The target is a KH domain-containing protein from Myxococcota, possibly just one domain of the full protein. The site is a mostly helical surface with a mix of hydrophobic and charged side chains, and the binder is an 81-residue minibinder.

Target sequence: MTVVDQNDPSARRPLDPRAIDAASVFLKDTVIAMGLDADVNVREEGGDTVLELSGPDSKHLVGKKGVTLDALQLLANRVATKTVAGDRASLVVDADGYRARRERTLTTMAQELGERCVKEGKVILMEPLPPRERRTVHMALAKFEGVQTQSEGEGEERRIKIIPMPPP

Starting binder: MRRLEGDRLRAVYDPDSKSLTVVLRNDGNEYIFVLKGVTSPALADRLMELLEKYGEVDDEELLRALEKAFSQVRGERRRRR

Computed backbone of the complex, before any changes:
């Protein structure tokens, strides 16, 4: 039985098109206000609604370690939630293929840490990560022999522990 | 000259420094955000329009997210060309 992180947007129901449109308009308005040339396109990926920023300046919307993109995603979701009162919106905002690239980087790092965890028989505590990135690490190690993972901490300090199996 | 005036949120554009200063007042506290690299009055107007349009979501957390997003874009472009 897997314990699901309550911040995980795994609840699967269609977002109201009005909420998606409001978030898309917000992103376009923001891009224009920043003086950047990028467009917003809506797509579905693995049950997620993704707002994709594309165009000549889309890479500038990512920021160091994705900080800009994460802020835009937070804002887009707040706009979507306010547009259709009720459930929390669960939109993904991506640009320049950043989310996939980050996911691959995290997956590789998690597996390397898992190998180290098994080899050394010691718990490894990762840096704090946002909920989606913590999910990426959990999934990267779900079938990795010799380790288990556990989220620990609260809020922005929440992080993953990689634990050898059997425990040291 | 370029201004956004409100009880909780004020913004002033300085064309000499090319910066937009946003003051958020939350009863007893002031939070000051400075967006640099606002290269024209037209861009400052667009930023002020954005703040007005999305003002009901301009609480402290949202404004910090906006500052983070904008400052990273401008700093990143300046350094990376």

All structures and effects here come from computed models of the interface, with nothing measured. Each step makes two substitutions in the reference, the best design so far. Residues belong to the binder unless marked as the target's.

## Step 1: Positions 50 and 70

What does Leu50Tyr/Phe70His do? Leu50, in the first helix, rests on target Asp29, Thr30 and Ala33, while Phe70, in the second, lies against target Met34. The pair is predicted to be strongly deleterious, and no reliable bound arrangement emerges. Tyrosine may be too bulky, or histidine too polar beside methionine.

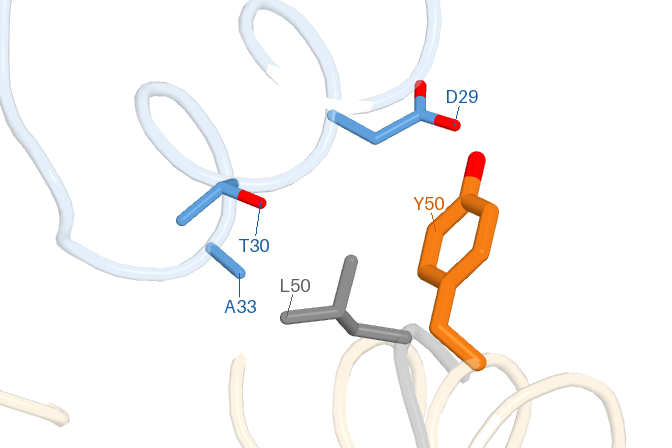
Leu50Tyr on the earlier pose near target Asp29, Thr30 and Ala33, with the old side chain gray, the new one orange and target residues blue. Dashes in these pictures mark polar contacts in a single prediction; the description keeps to bonds found in a majority of the models.

## Step 2: Positions 50 and 69

How does Leu50Lys/Ala69Asn fare? Leu50 has the same three partners, and Ala69, in the second helix, only grazes target Met34 and Thr68. The variant ranks far worse, with no dependable placement. Lysine could in principle pair with target Asp29, but both substitutions probably put polar groups where shedding water is costly.

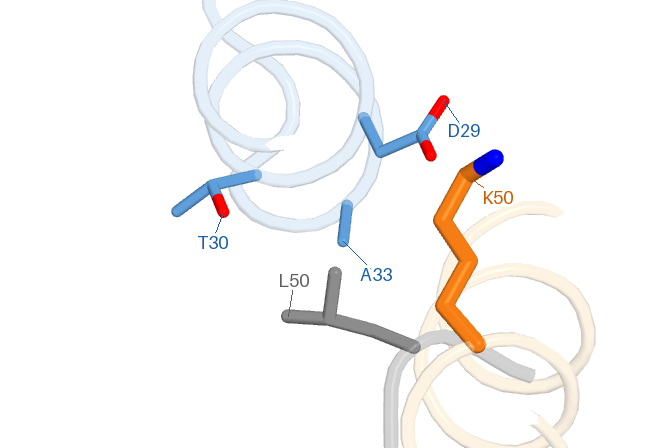
Leu50Lys on the earlier pose, with target Asp29, Thr30 and Ala33.

## Step 3: Positions 46 and 57

What comes of Arg46Leu/Val57Ala in the first helix? Arg46 leans on target Ile32 and Ala33, and Val57 brushes target Lys82. The change is predicted to be neutral, so the reference stays. The binder shifts: Leu46 meets target Asp29 and Thr30, Ala57 has no lasting partner, and Leu50 moves onto target Phe26. Gains and losses seem to cancel.

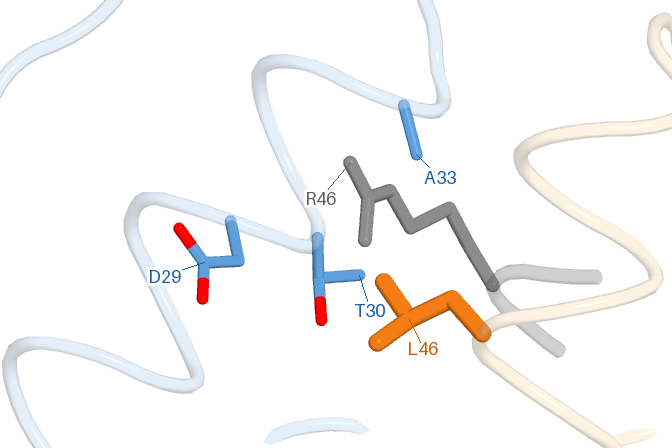
Arg46Leu, with the old binder laid onto the new pose, beside target Asp29, Thr30 and Ala33.

## Step 4: Positions 47 and 70

What about Leu47Glu/Phe70Tyr? Leu47, in the first helix, touches target Ala33, and Phe70 sits on target Met34. This pair is predicted to improve binding and becomes the reference.

Tyr70 keeps the methionine contact, while Glu47 hardly reaches the alanine. Elsewhere, Asp59 gains a salt bridge to target Arg78, and Leu43 trades target Met34 for Gly35. Tyrosine may suit a partly exposed spot by adding a polar tip to the ring, though neither substitution is tested alone.

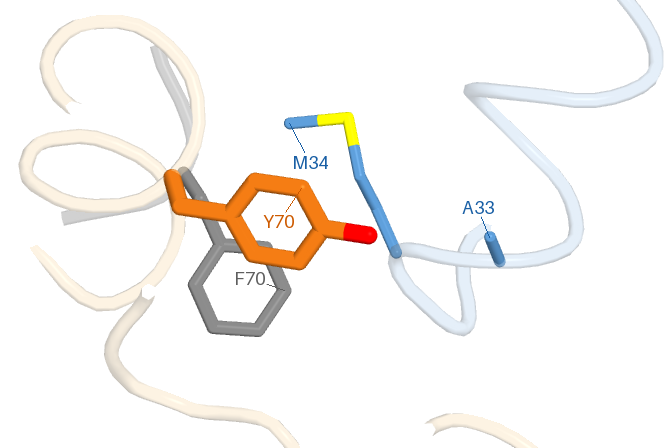
Phe70Tyr beside target Ala33 and Met34.

## Step 5: Positions 50 and 66

What is the effect of Leu50Thr/Leu66Ile? Leu50 now contacts target Asp29 and Thr30, and Leu66, in the second helix, meets target Leu75. Predicted binding is greatly impaired, and the complex cannot be modelled with confidence. Both new side chains branch next to the backbone, which may fit these helical positions less well than leucine.

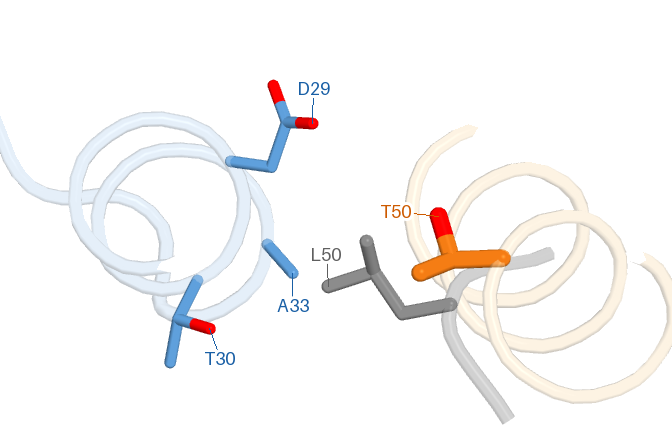
Leu50Thr on the earlier pose, with target Asp29, Thr30 and Ala33.

## Step 6: Positions 43 and 68

Where does Leu43Ile/Lys68Ser lead? Leu43, in the first helix, covers target Ala33 and Gly35, and Lys68, in the second, forms a salt bridge with target Glu156. The result ranks much worse. In a shifted pose, Ile43 only skims target Ala33 and Met34, and Ser68 hydrogen-bonds to target Thr68. That bond probably cannot repay the looser packing and lost charge pair.

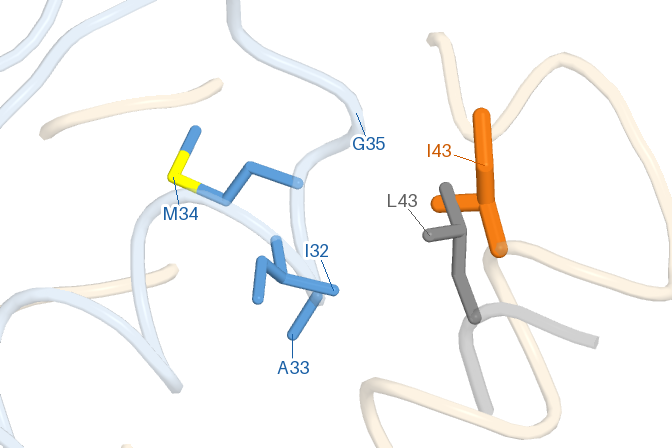
Leu43Ile with target Ile32, Ala33, Met34 and Gly35.

## Step 7: Positions 54 and 73

How does the interface respond to Tyr54Phe/Val73Arg? Tyr54, in the first helix, lies on target Phe26 and Val79, while Val73, in a loop, touches target Leu36. The prediction is strongly deleterious, with no trustworthy pose. Arginine brings charge to a hydrophobic contact, a plausible cause, although the missing tyrosine hydroxyl could also matter.

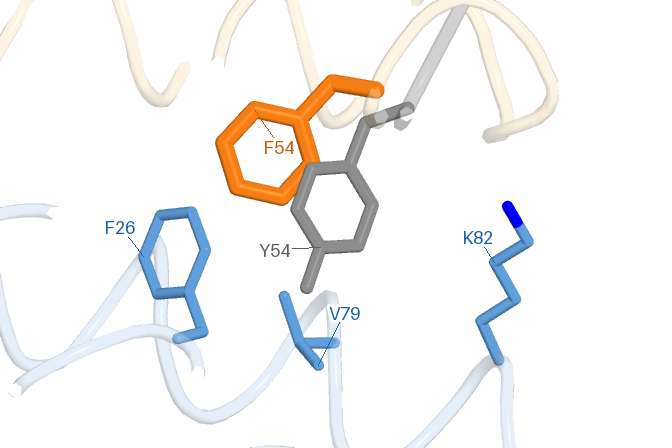
Tyr54Phe on the earlier pose, with target Phe26, Val79 and Lys82.

## Step 8: Positions 70 and 73

What happens with Tyr70Lys/Val73Ala? The original residues cover target Met34 and Leu36, respectively. This design ranks far below the reference, and its placement is uncertain. Replacing a ring with a charged chain while shrinking the valine likely strips cover from this hydrophobic patch.

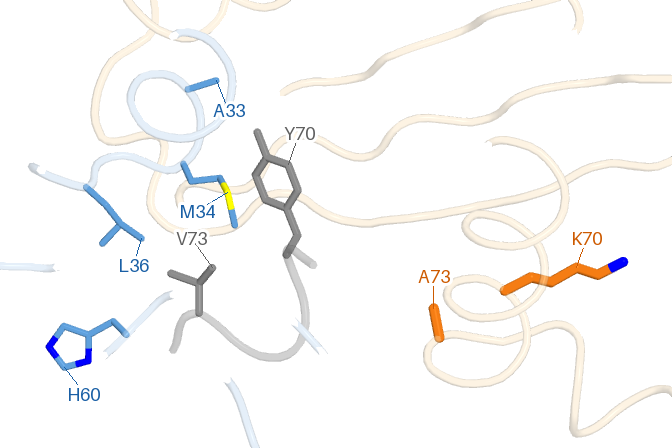
Tyr70Lys/Val73Ala on the earlier pose, with target Ala33, Met34, Leu36 and His60.

## Step 9: Positions 66 and 68

What does Leu66Ile/Lys68Pro do to the second helix? Leu66 rests against target Leu75, and Lys68 pairs with target Glu156. The substitutions are predicted to impair binding severely, leaving no convincing complex. Proline lacks the backbone hydrogen a helix needs and may distort it, but Leu66Ile also features in the poorly ranked step 5.

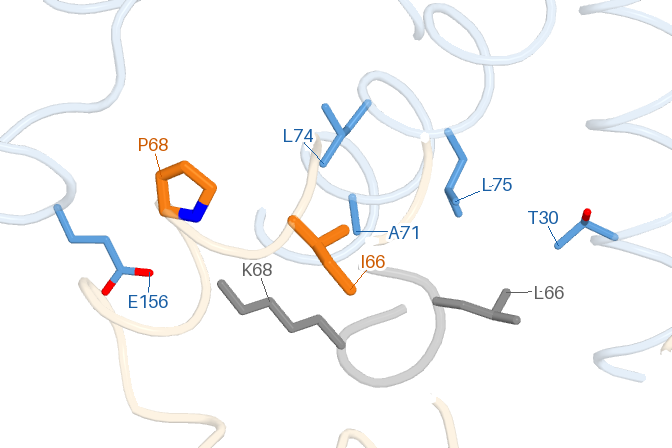
Leu66Ile/Lys68Pro on the earlier pose, with target Ala71, Leu74, Leu75 and Glu156.

## Step 10: Positions 62 and 72

How does Leu62Phe/Gln72Glu compare? In the second helix, Leu62 contacts target Leu75 and Arg78, while Gln72 touches target Val67 and hydrogen-bonds to the backbone of target Lys64. The pair is predicted to be beneficial and is carried forward as the new reference.

Phe62 keeps both partners and also reaches target Phe26, and Ala69 gains target Leu72. Glu72 makes only glancing contacts. Fuller hydrophobic packing by the ring is an attractive explanation, but the glutamate's share is unknown.

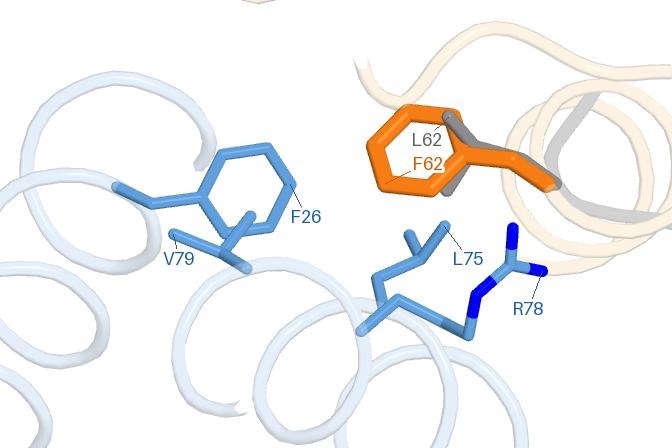
Leu62Phe among target Phe26, Leu75, Arg78 and Val79.

## Step 11: Positions 56 and 64

What follows from Glu56Pro/Arg64Glu? Glu56, late in the first helix, leans on target Lys82, and Arg64, in the second, has no regular target partner. The variant ranks worse. Pro56 still touches the lysine and adds a backbone hydrogen bond to it, while Glu64 remains unengaged. However, Lys53 loses its salt bridge to target Asp29 and Ala69 leaves target Leu72, perhaps outweighing the new bond.

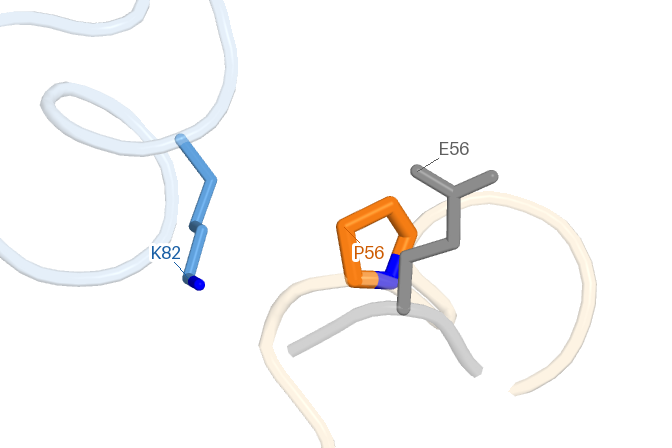
Glu56Pro next to target Lys82.

## Step 12: Positions 43 and 57

What does Leu43Gln/Val57Ala change? Leu43 sits over target Ala33 and Gly35, and Val57 contacts target Lys82. The effect is predicted to be deleterious. Gln43 still touches target Ala33 and hydrogen-bonds to the backbone there and at target Met34, while Ala57 loses contact. Since Val57Ala is part of the neutral step 3, suspicion falls on glutamine, whose bonds may not replace leucine's fit.

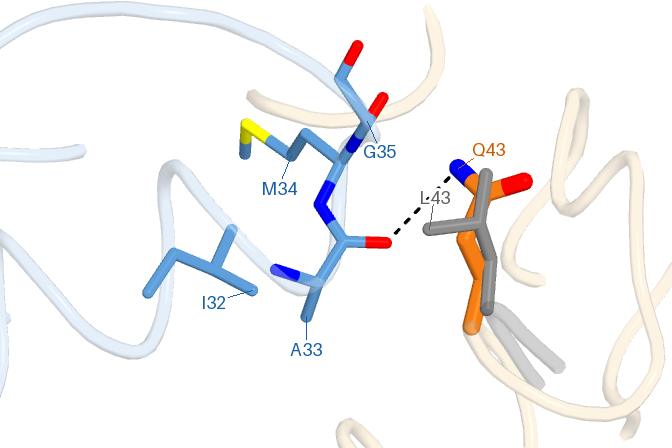
Leu43Gln with target Ile32, Ala33, Met34 and Gly35.

## Step 13: Positions 70 and 76

How does Tyr70Phe/Glu76Ser turn out? Tyr70 lies against target Met34, and the loop residue Glu76 makes no consistent contact. Binding is predicted to suffer. Phe70 touches target Ala33 and Met34, and Ser76 grazes target His60. Leu43, though, loses both its partners, so the phenylalanine may settle in a way that disturbs nearby packing.

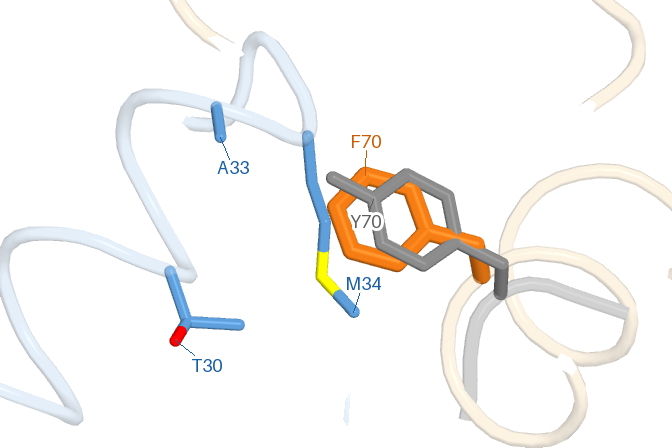
Tyr70Phe near target Thr30, Ala33 and Met34.

## Step 14: Positions 57 and 59

What is the result of Val57Ala/Asp59Ser? Val57 touches target Lys82, and Asp59, in the loop between the helices, forms a salt bridge with target Arg78. The ranking is essentially unchanged, and the reference is kept. Ala57 again loses contact, but Ser59 hydrogen-bonds to the arginine and Leu50 gains target Phe26 and Thr30. These may compensate for the lost charge pair.

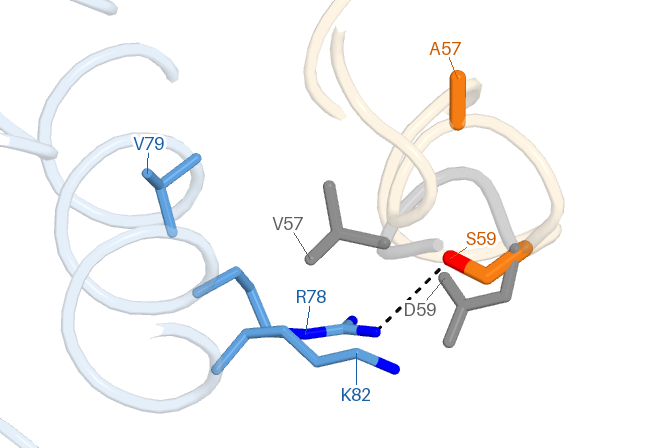
Val57Ala/Asp59Ser with target Arg78, Val79 and Lys82.

## Step 15: Positions 68 and 70

Where does Lys68Val/Tyr70Phe rank? Lys68 now lies along target Val67, and Tyr70 on target Met34. It falls below the reference. Val68 scarcely reaches target Val67 and Ala71, while Phe70 spreads over target Thr30, Ala33 and Met34. As in step 13, Leu43 loses target Gly35 and Ala69 loses target Leu72, hinting that tyrosine seats the binder better.

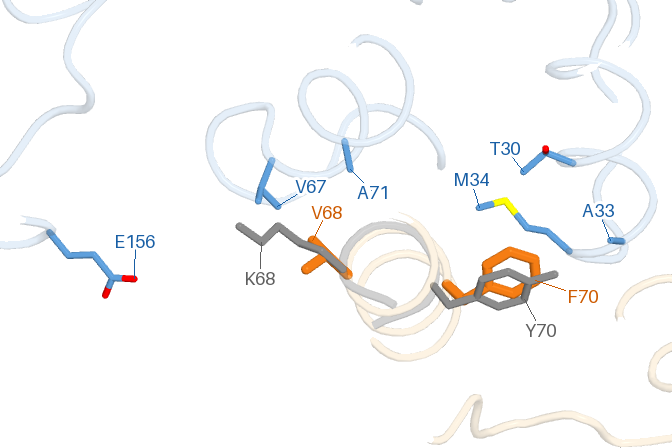
Lys68Val/Tyr70Phe with target Thr30, Ala33, Met34, Val67 and Ala71.

## Step 16: Positions 35 and 43

What about Leu35Ala/Leu43Gln? Leu35, in a strand, has no steady contact with the target, whereas Leu43 covers target Ala33 and Gly35. The pair is predicted to be highly deleterious. Ala35 stays off the interface, and Gln43 merely brushes target Ala33 and Met34. Contacts do not fully explain a larger drop than in step 12; Leu35 may support the binder's own fold.

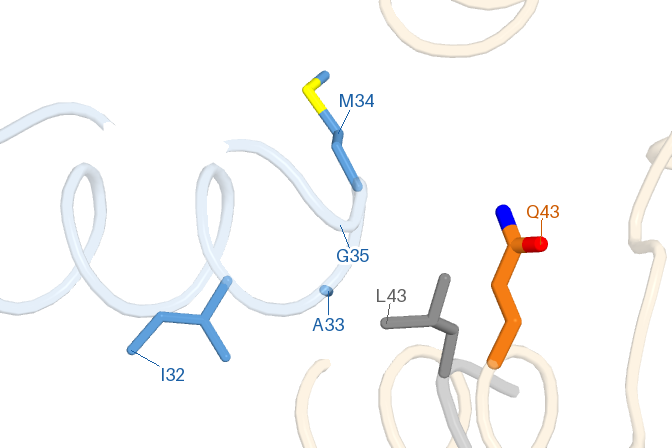
Leu43Gln beside target Ile32, Ala33, Met34 and Gly35.

## Step 17: Positions 43 and 46

How does Leu43Val/Arg46Trp perform? Leu43 rests on target Ala33 and Gly35, and Arg46 on target Ile32 and Ala33. It ranks far worse. Trp46 spans target Phe26, Asp29, Thr30 and Ala33 and hydrogen-bonds to the threonine, but Val43 makes only faint contact. The binder shifts, separating Lys53 from target Asp29 and Tyr54 from target Phe26. The large ring may win its contacts at the expense of the overall fit.

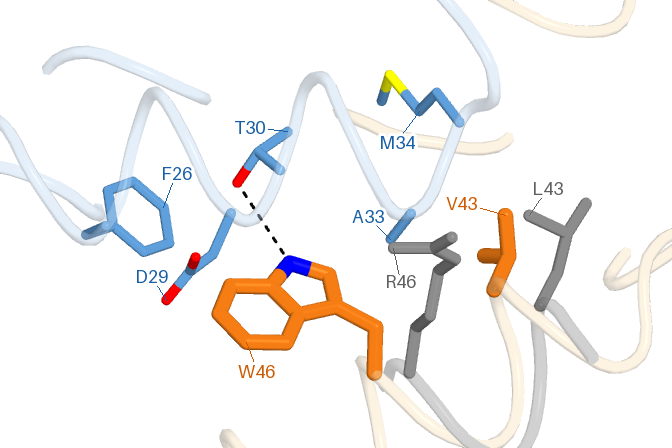
Leu43Val/Arg46Trp, with the old binder laid onto the new pose, beside target Phe26, Asp29, Thr30, Ala33 and Met34.

## The final design

The best design comes from step 10 and carries Leu47Glu/Leu62Phe/Phe70Tyr/Gln72Glu. It ranks far better than the start, and its interface is predicted with confidence.

Final binder: MRRLEGDRLRAVYDPDSKSLTVVLRNDGNEYIFVLKGVTSPALADREMELLEKYGEVDDEEFLRALEKAYSEVRGERRRRR

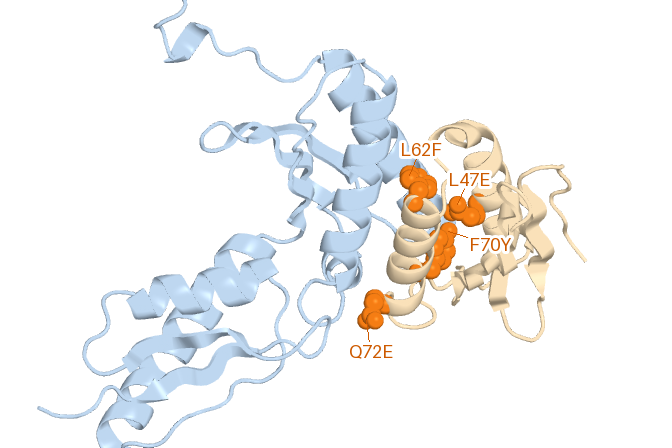
The final complex, with the target pale blue, the binder pale orange and side chains that differ from the start as orange spheres.

## What this target wants

The predictions favor hydrophobic cover on two patches, though paired substitutions leave individual contributions uncertain. Around target Phe26, Leu75 and Val79, that means aromatic rings at binder positions 54 and 62, with leucine at 66. Along target Asp29 to Leu36, it means leucines at 43 and 50, tyrosine at 70 and valine at 73. Every variant replacing Leu43, Leu50 or Lys68 ranks worse.

Charged partners complete the modelled interface: Lys53 for target Asp29, and Asp59 and Glu61 for target Arg78. Positions 57 and 59 appear more forgiving, accepting alanine and serine together.

The predictions argue against swapping the interface leucines for polar or beta-branched residues, adding charge against target Met34 and Leu36, and placing proline within the second helix. They also discourage bulk that displaces the binder, since new contacts seem to help only when the surrounding fit survives.